# A nanobody against growth inhibitor PemK

The target is bacterial growth inhibitor PemK: MNRGELWTVSGGTDAQKPRPALIIQDDLFAASKSITLLPLTSQLTDAPLLRLTVEPGQLTGLERVSQIMVDKLTTVRRANVGQRMGRVDAKTMVAVEQSLAVFLGLGR

The starting nanobody, numbered sequentially along its chain: QVQLVESGGGLVQPRGSLRLSCAASGFVFSIILVSWYRQAPGKEREMVSTIWISVGLTNYSDSVKGRFTISRDNAKNTVYLHMNSLKPEDTAVYYCNAYSRYNRPWGQGTQVTVSS

The predicted pose of the binder on its target:
């Protein structure tokens, strides 16, 4: 599993059904037992910095329009990461990275 | 800090076109994204379109998708909203907004009126 890929994630403390998540950690850490990611939601809101829209299709493997939740940075056990759905394009990854930097106060 | 000034509003006939400009000044290198919002009388302010300055990634609300286009001219530090196929429902004050590293500035707004 690589940075920029979309995977299903399950088994949190809330026992929710699997949902898409974006792998955000660098590939240098691909062997880690912990996976840091951003979950996706299909409940769309108008929050440009913190909700980035991703379209359904062959590249992403999504069935409906979804948003990356930049403010929900989460680390899960590798065992809770399910199947690969697809990936996001390079422009989307740059936008995610810039949004994270603003959200986390980095690069000031 | 970053400052924004909108221009280009006015009176236009239905099915007409208009181009709004959002000129940025100050520490413009800190700008991550620019959004257009609008507010009609008696309604809540709503997002219209967003552009990510570095990569040109865009997003549109459903109400304007296919009719409006957001674009940028980085040499002029200006973002444009190209509005086509205008409807009376598009009548509003249009505001631009930016996320920057230092502040979240708003312009003062520009009135767009689509007469019936």
């Amino acid at each position: 599993m690589n940075r920029g890929e979309l995977w299903t994630v399950s088994g949190g403390t809330d026992a929710q059904k699997p949902r898409p998540a974006l792998i955000i950690q660098d590939d240098l850490f691909a062997a880690s037992k912990s996976i840091t990611l951003l979950p996706l939601t299909s409940q769309l809101t108008d929050a440009p910095l913190l909700r980035l829209t991703v379209e359904p299709g062959q590249l992403t493997g999504l069935e409906r329009v979804s948003q990356i939740m930049v403010d929900k940075l989460t680390t899960v056990r590798r065992a809770n990461v399910g199947q690969r759905m697809g990936r996001v394009d390079a422009k989307t990854m740059v936008a995610v990275e810039q949004s994270l930097a603003v959200f986390l106060g980095l690069g000031r | 800090q970053v400052q924004l000034v909108e221009s280009g509003g006015g009176l236009v006939q239905p099915r007409g076109s208009l181009r709004l400009s959002c000129a940025a000044s100050g520490f413009v290198f800190s700008i991550i994204l620019v959004s257009w919002y609008r507010q009609a009388p008696g309604k809540e302010r709503e997002m219209v379109s967003t552009i990510w300055i570095s990569v040109g990634l865009t997003n549109y609300s459903d109400s304007v998708k296919g009719r409006f286009t957001i674009s940028r001219d980085n040499a002029k530090n200006t973002v444009y909203l190209h509005m086509n196929s205008l409807k009376p429902e598009d009548t509003a004050v249009y505001y631009c907004n930016a996320y920057s590293r230092y502040n979240r500035p708003w312009g003062q707004g520009t009135q767009v009126t689509v007469s019936s």

All structures and binding effects here are computed estimates that only experiments could confirm.

## CDR2 and the target's helix

We begin with S to G at position 54, in the binder's CDR2, where serine hydrogen-bonds to the target's Q98. The short version for this mutation: likely worse binding. Glycine makes no lasting contact, so the missing hydrogen bond is the probable cost. We keep the starting sequence as the working design.

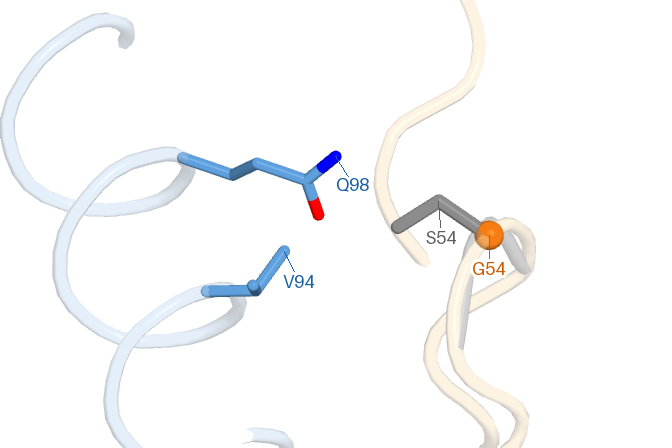
S to G at position 54 near the target's V94 and Q98, with the old side chain gray, the new one orange and target residues blue. Dashes in these pictures mark polar contacts in a single prediction; the text goes by what most predictions agree on, which may be fewer bonds.

Next is W to M at position 52, also in CDR2. This tryptophan lies against the target's L49, L52, A95 and S99. So, the methionine variant versus the working design: it is predicted to bind far more weakly. No reliable complex emerges. A flexible chain may be a poor substitute for a broad, rigid ring, and tryptophan stays.

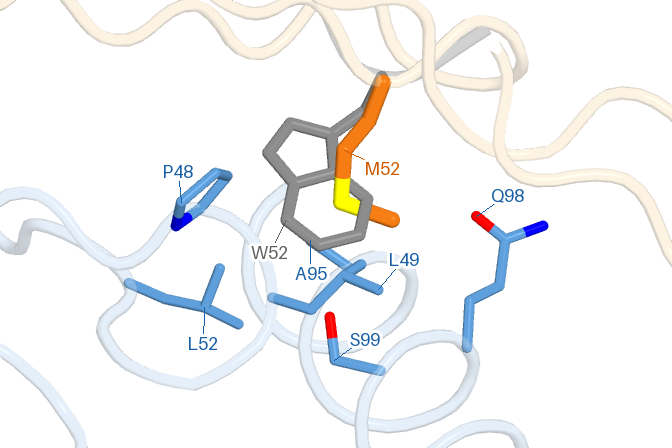
W to M at position 52, with the target's L49, L52, A95 and S99.

## CDR3, CDR1 and the target's C-terminal end

Now take R to Y at position 101, in CDR3, where arginine only grazes the target's G107 and R108. According to the prediction, this makes the binder better at holding the target. Tyrosine settles against the target's V102 and G107, while the binder's M47 and W52 pick up the target's P48, and W52 lets go of L49. The ring probably offers a better packing surface, and removing a positive charge near R108 may help. This becomes the working design.

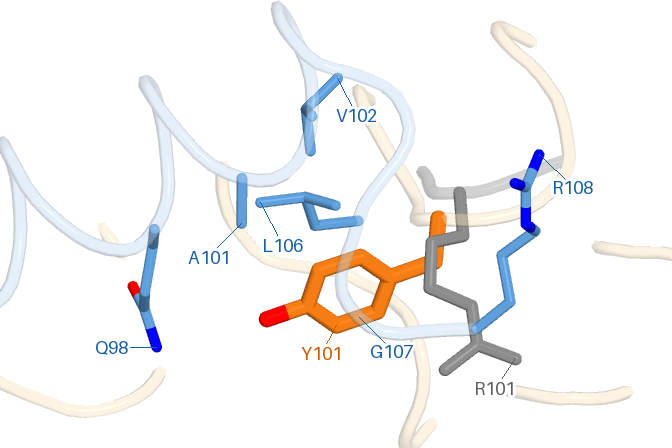
R to Y at position 101, with the target's V102, G107 and R108.

In CDR1, we have I to Q at position 32. Isoleucine rests against the target's Q98 and V102. The short version: likely much worse binding. The variant cannot be placed with confidence, which suggests that a longer, polar side chain fits this spot poorly. We keep isoleucine.

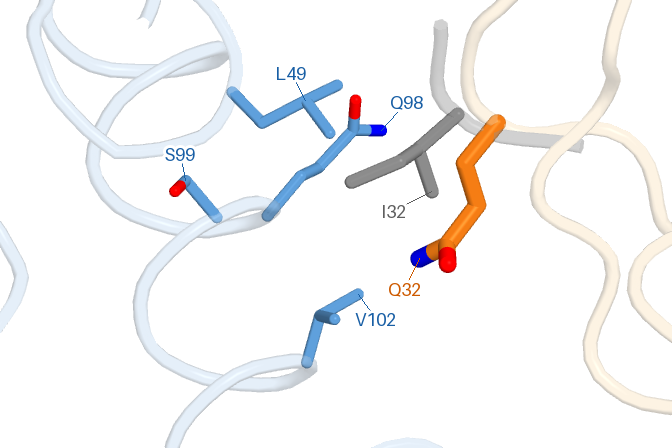
I to Q at position 32, with the target's Q98 and V102.

## Between the target's P48 loop and its tail

The next design has T to D at position 50, where the CDR2 threonine touches the target's P48. Set against the working design, the variant is predicted to bind far more weakly. Aspartate hardly reaches P48, and the binder's W52 loses that contact too, though its I32 and L57 gain the target's L49 and K91, respectively. Looser packing around the proline may be responsible. Threonine stays.

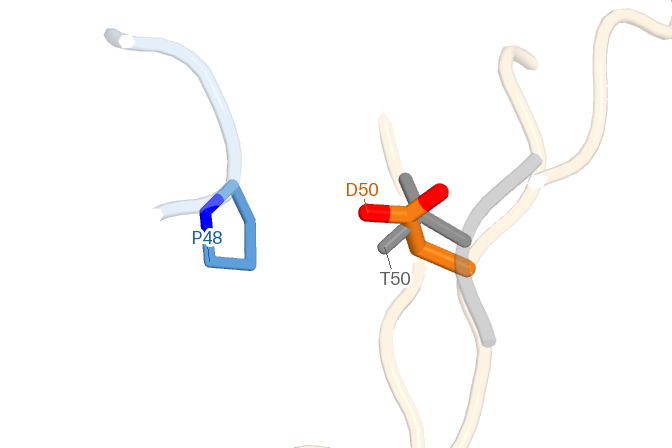
T to D at position 50, with the target's P48.

Back in CDR3, consider Y to E at position 101, replacing the ring that meets the target's V102 and G107. According to the prediction, the binder becomes much worse at holding the target. Glutamate finds no steady partner, even with the target's R108 nearby, and the binder's I32 loses V102. Packing seems to matter more here than an opposite charge, so we keep tyrosine.

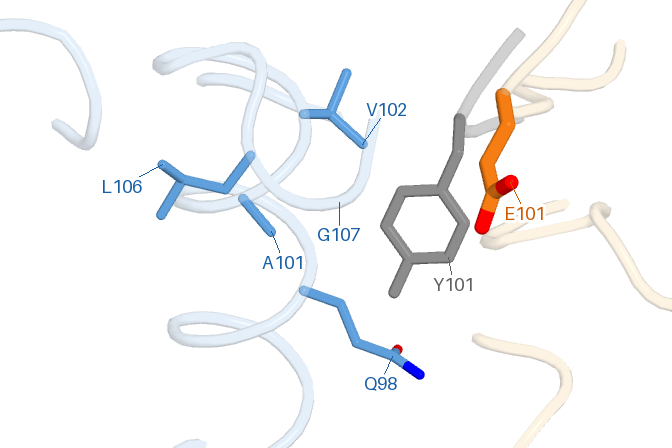
Y to E at position 101, with the target's A101, V102 and G107.

Then comes S to Q at position 35, a CDR1 serine that just brushes the target's P48. The short version here: likely worse binding. Glutamine touches P48 and hydrogen-bonds to the target's D46. The binder's Y37 also bonds to D46, and its V55 gains a backbone hydrogen bond with the target's K91. But the binder's M47 and T50 lose P48, and its I32 loses V102. The new bonds apparently fail to repay the displaced packing, and serine stays.

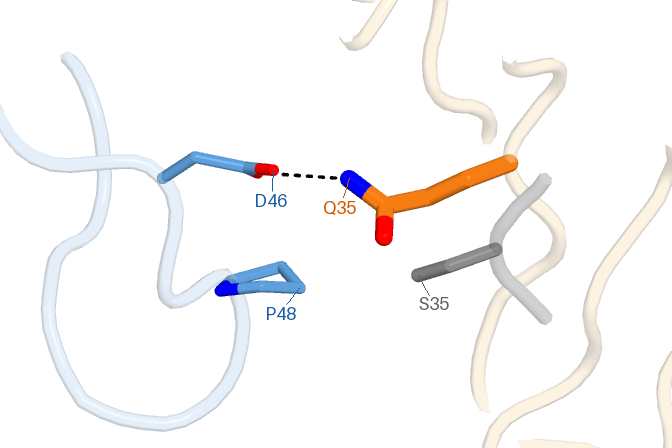
S to Q at position 35, with the target's D46 and P48.

## CDR3 and CDR1 around the target's L49 and V102

Our next mutation is Y to H at position 99, where the CDR3 tyrosine leans on the target's L49. So, histidine versus the working design: the predicted binding is far weaker. Histidine still touches L49, so the contacts do not explain the drop. Perhaps a smaller, more polar ring covers leucine less well. We keep tyrosine.

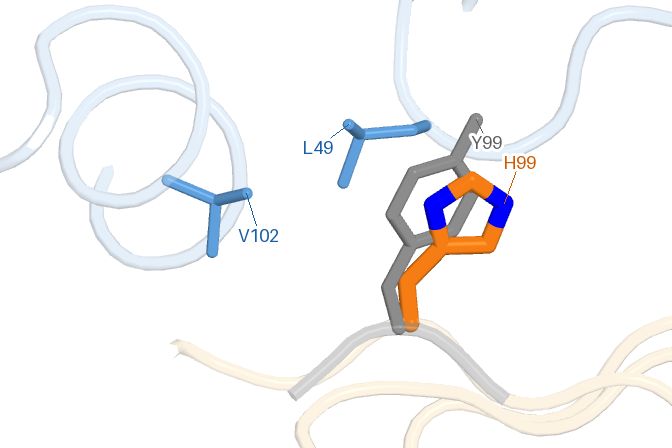
Y to H at position 99, with the target's L49 and V102.

Now we try Y to W at position 101, where tyrosine meets the target's V102 and G107. The prediction is that this makes the binder much worse at holding the target. Tryptophan keeps both contacts and adds the target's A101, L106 and R108, yet the binder's I32 loses V102. The bulkier ring may crowd the site, so touching more residues need not mean fitting better. Tyrosine stays.

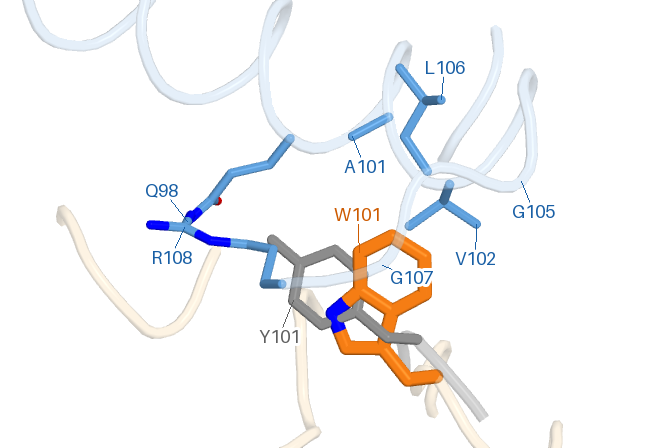
Y to W at position 101, with the target's A101, V102, L106, G107 and R108.

Next, I to V at position 32 shortens the side chain resting on the target's Q98 and V102. The short version for valine: likely better binding. Both contacts survive, the binder's Y37 reaches the target's P48, and its W52 hydrogen-bonds to the target's S99. Trimming one carbon while staying branched and nonpolar may let the surfaces sit closer. This is our new working design.

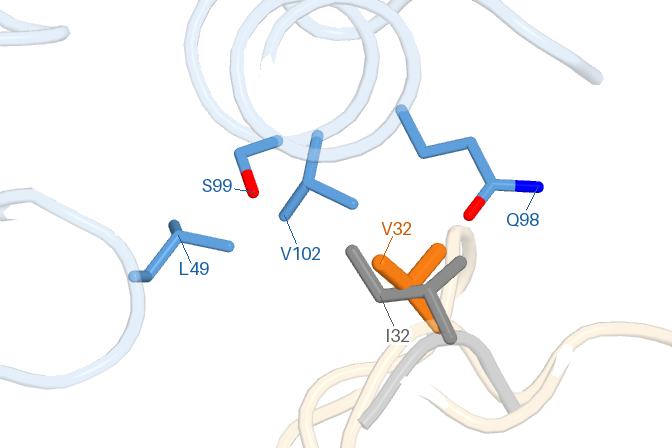
I to V at position 32, with the target's Q98, S99 and V102.

With valine in place, we revisit Y to H at position 99, the tyrosine beside the target's L49. Compared with the working design, this variant is predicted to bind more weakly. Histidine again keeps L49, but the binder's Y37 loses the target's P48, and its N59 loses a hydrogen bond to the target's T53. The smaller ring may unsettle the wider interface, and we keep tyrosine.

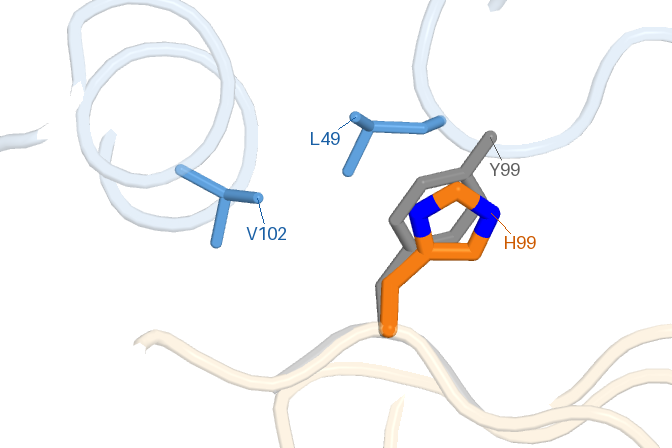
Y to H at position 99 in the V32 design, with the target's L49 and V102.

## Across CDR2 and the neighbouring loops

This design pairs L to F at position 57 with Y to L at position 99. The CDR2 leucine lightly touches the target's L52, T92 and A95, while the tyrosine contacts L49. According to the prediction, the pair makes the binder much worse at holding the target. No dependable pose is found. Crowding at 57 or losing the ring at 99 could be responsible, but we cannot separate them. Neither is kept.

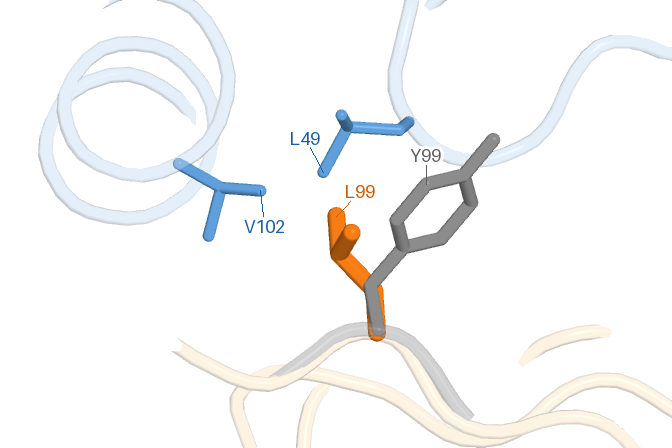
Y to L at position 99, laid onto the earlier design's pose, with the target's L49 and V102.

We return to T to D at position 50, now with V32 present, where threonine still contacts the target's P48. The short version this time: likely worse binding. Aspartate again only skims P48 and the binder's W52 loses it, while its L57 gains the target's K91. As before, poorer packing on the proline is a plausible cause, and the working design stands.

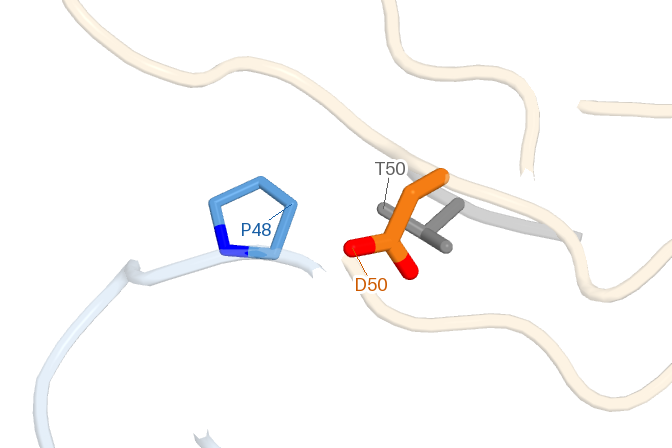
T to D at position 50 in the V32 design, with the target's P48.

Now combine T to D at position 50 with W to F at position 52. Threonine touches the target's P48, while tryptophan touches its P48, L52 and A95 and hydrogen-bonds to its S99. So, the double variant versus the working design: it is predicted to bind more tightly. Phenylalanine retains only L52 and A95, but aspartate now sits against P48. The binder's S35 also gains P48, and its Y101 gains the target's A101.

Aspartate alone was unfavorable, so the smaller ring may give it room to settle. We have no design with phenylalanine alone, so we cannot say whether aspartate helps or is merely tolerated. Both mutations enter the working design.

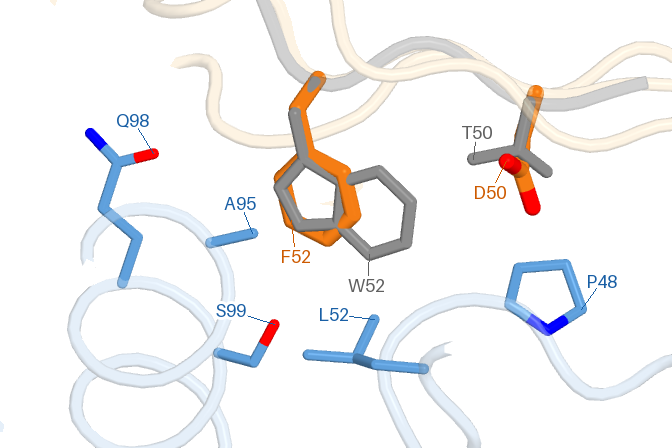
T to D at position 50 and W to F at position 52, with the target's P48, L52, A95 and S99.

Another pair is V to F at position 55 and Y to K at position 102. The CDR2 valine contacts the target's K91 and V94, and the CDR3 tyrosine lies along its R108. The prediction makes this binder much worse at holding the target, and yields no trustworthy complex. Phenylalanine may be too large, or lysine may repel R108, but neither is tested alone. We keep both original residues.

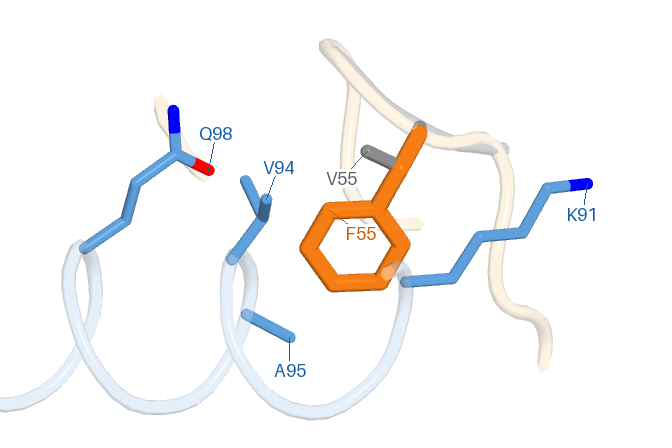
V to F at position 55, laid onto the earlier design's pose, with the target's K91 and V94.

Then F to Y at position 52 adds a hydroxyl to the ring facing the target's L52 and A95. The short version for tyrosine: likely worse binding. It keeps both contacts and hydrogen-bonds to the target's S99, but the binder's Y101 loses the target's A101. Accommodating the hydroxyl may cost more than the bond returns. Phenylalanine stays.

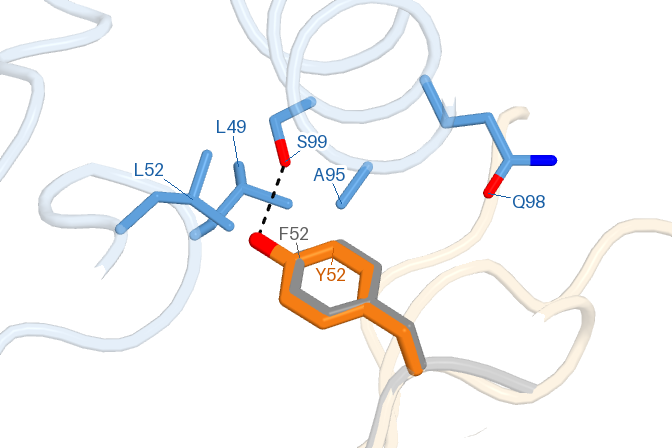
F to Y at position 52, with the target's L52, A95 and S99.

Consider L to M at position 33 together with Y to T at position 102. The CDR1 leucine touches the target's P48 and L49, and the tyrosine touches its R108. Against the working design, the variant is predicted to bind more weakly. Methionine keeps leucine's contacts, but threonine holds none steadily. The binder's S35 loses P48, while its L57 gains the target's K91. Losing the ring beside R108 may matter, although either mutation could contribute. Neither is carried forward.

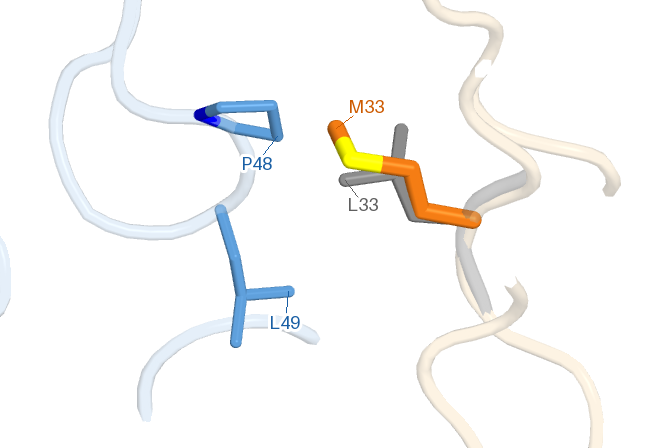
L to M at position 33, with the target's P48 and L49.

## The whole interface

The best design carries I to V at position 32, T to D at position 50, W to F at position 52 and R to Y at position 101. It is predicted to bind far better than the start, with a confidently modelled interface.

Its sequence is: QVQLVESGGGLVQPRGSLRLSCAASGFVFSIVLVSWYRQAPGKEREMVSDIFISVGLTNYSDSVKGRFTISRDNAKNTVYLHMNSLKPEDTAVYYCNAYSYYNRPWGQGTQVTVSS

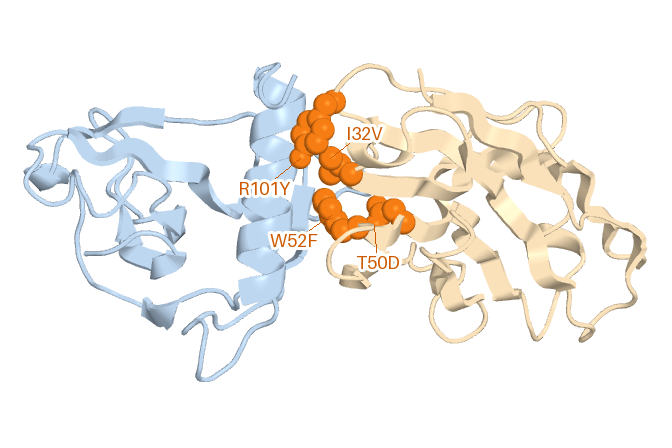
The final complex, with the target pale blue, the binder pale orange and side chains that differ from the start as orange spheres.

So what does PemK want? The predictions favor closely fitted, largely nonpolar packing. The binder's L33, S35, Y37, M47 and D50 surround the target's P48, and its L33 and Y99 cover L49. Along the target's helix, they favor a small branched residue at binder position 32 and an aromatic ring at 52, best as phenylalanine paired with D50. The binder's V55 rests on the target's K91 and V94, while its S54 and N59 supply hydrogen bonds to the target's Q98 and T53.

In CDR3, the predictions favor tyrosine at 99 and 101. The binder's Y101 meets the target's A101, V102 and G107 and forms a backbone hydrogen bond with R108, which the binder's Y102 also touches.

They disfavor glutamine at binder positions 32 and 35, methionine or tyrosine at 52, glycine at 54, histidine at 99, charge or extra bulk at 101, and D50 alongside W52. Above all, they suggest avoiding new hydrogen bonds or extra contacts that come at the expense of packing on the target's P48 and V102.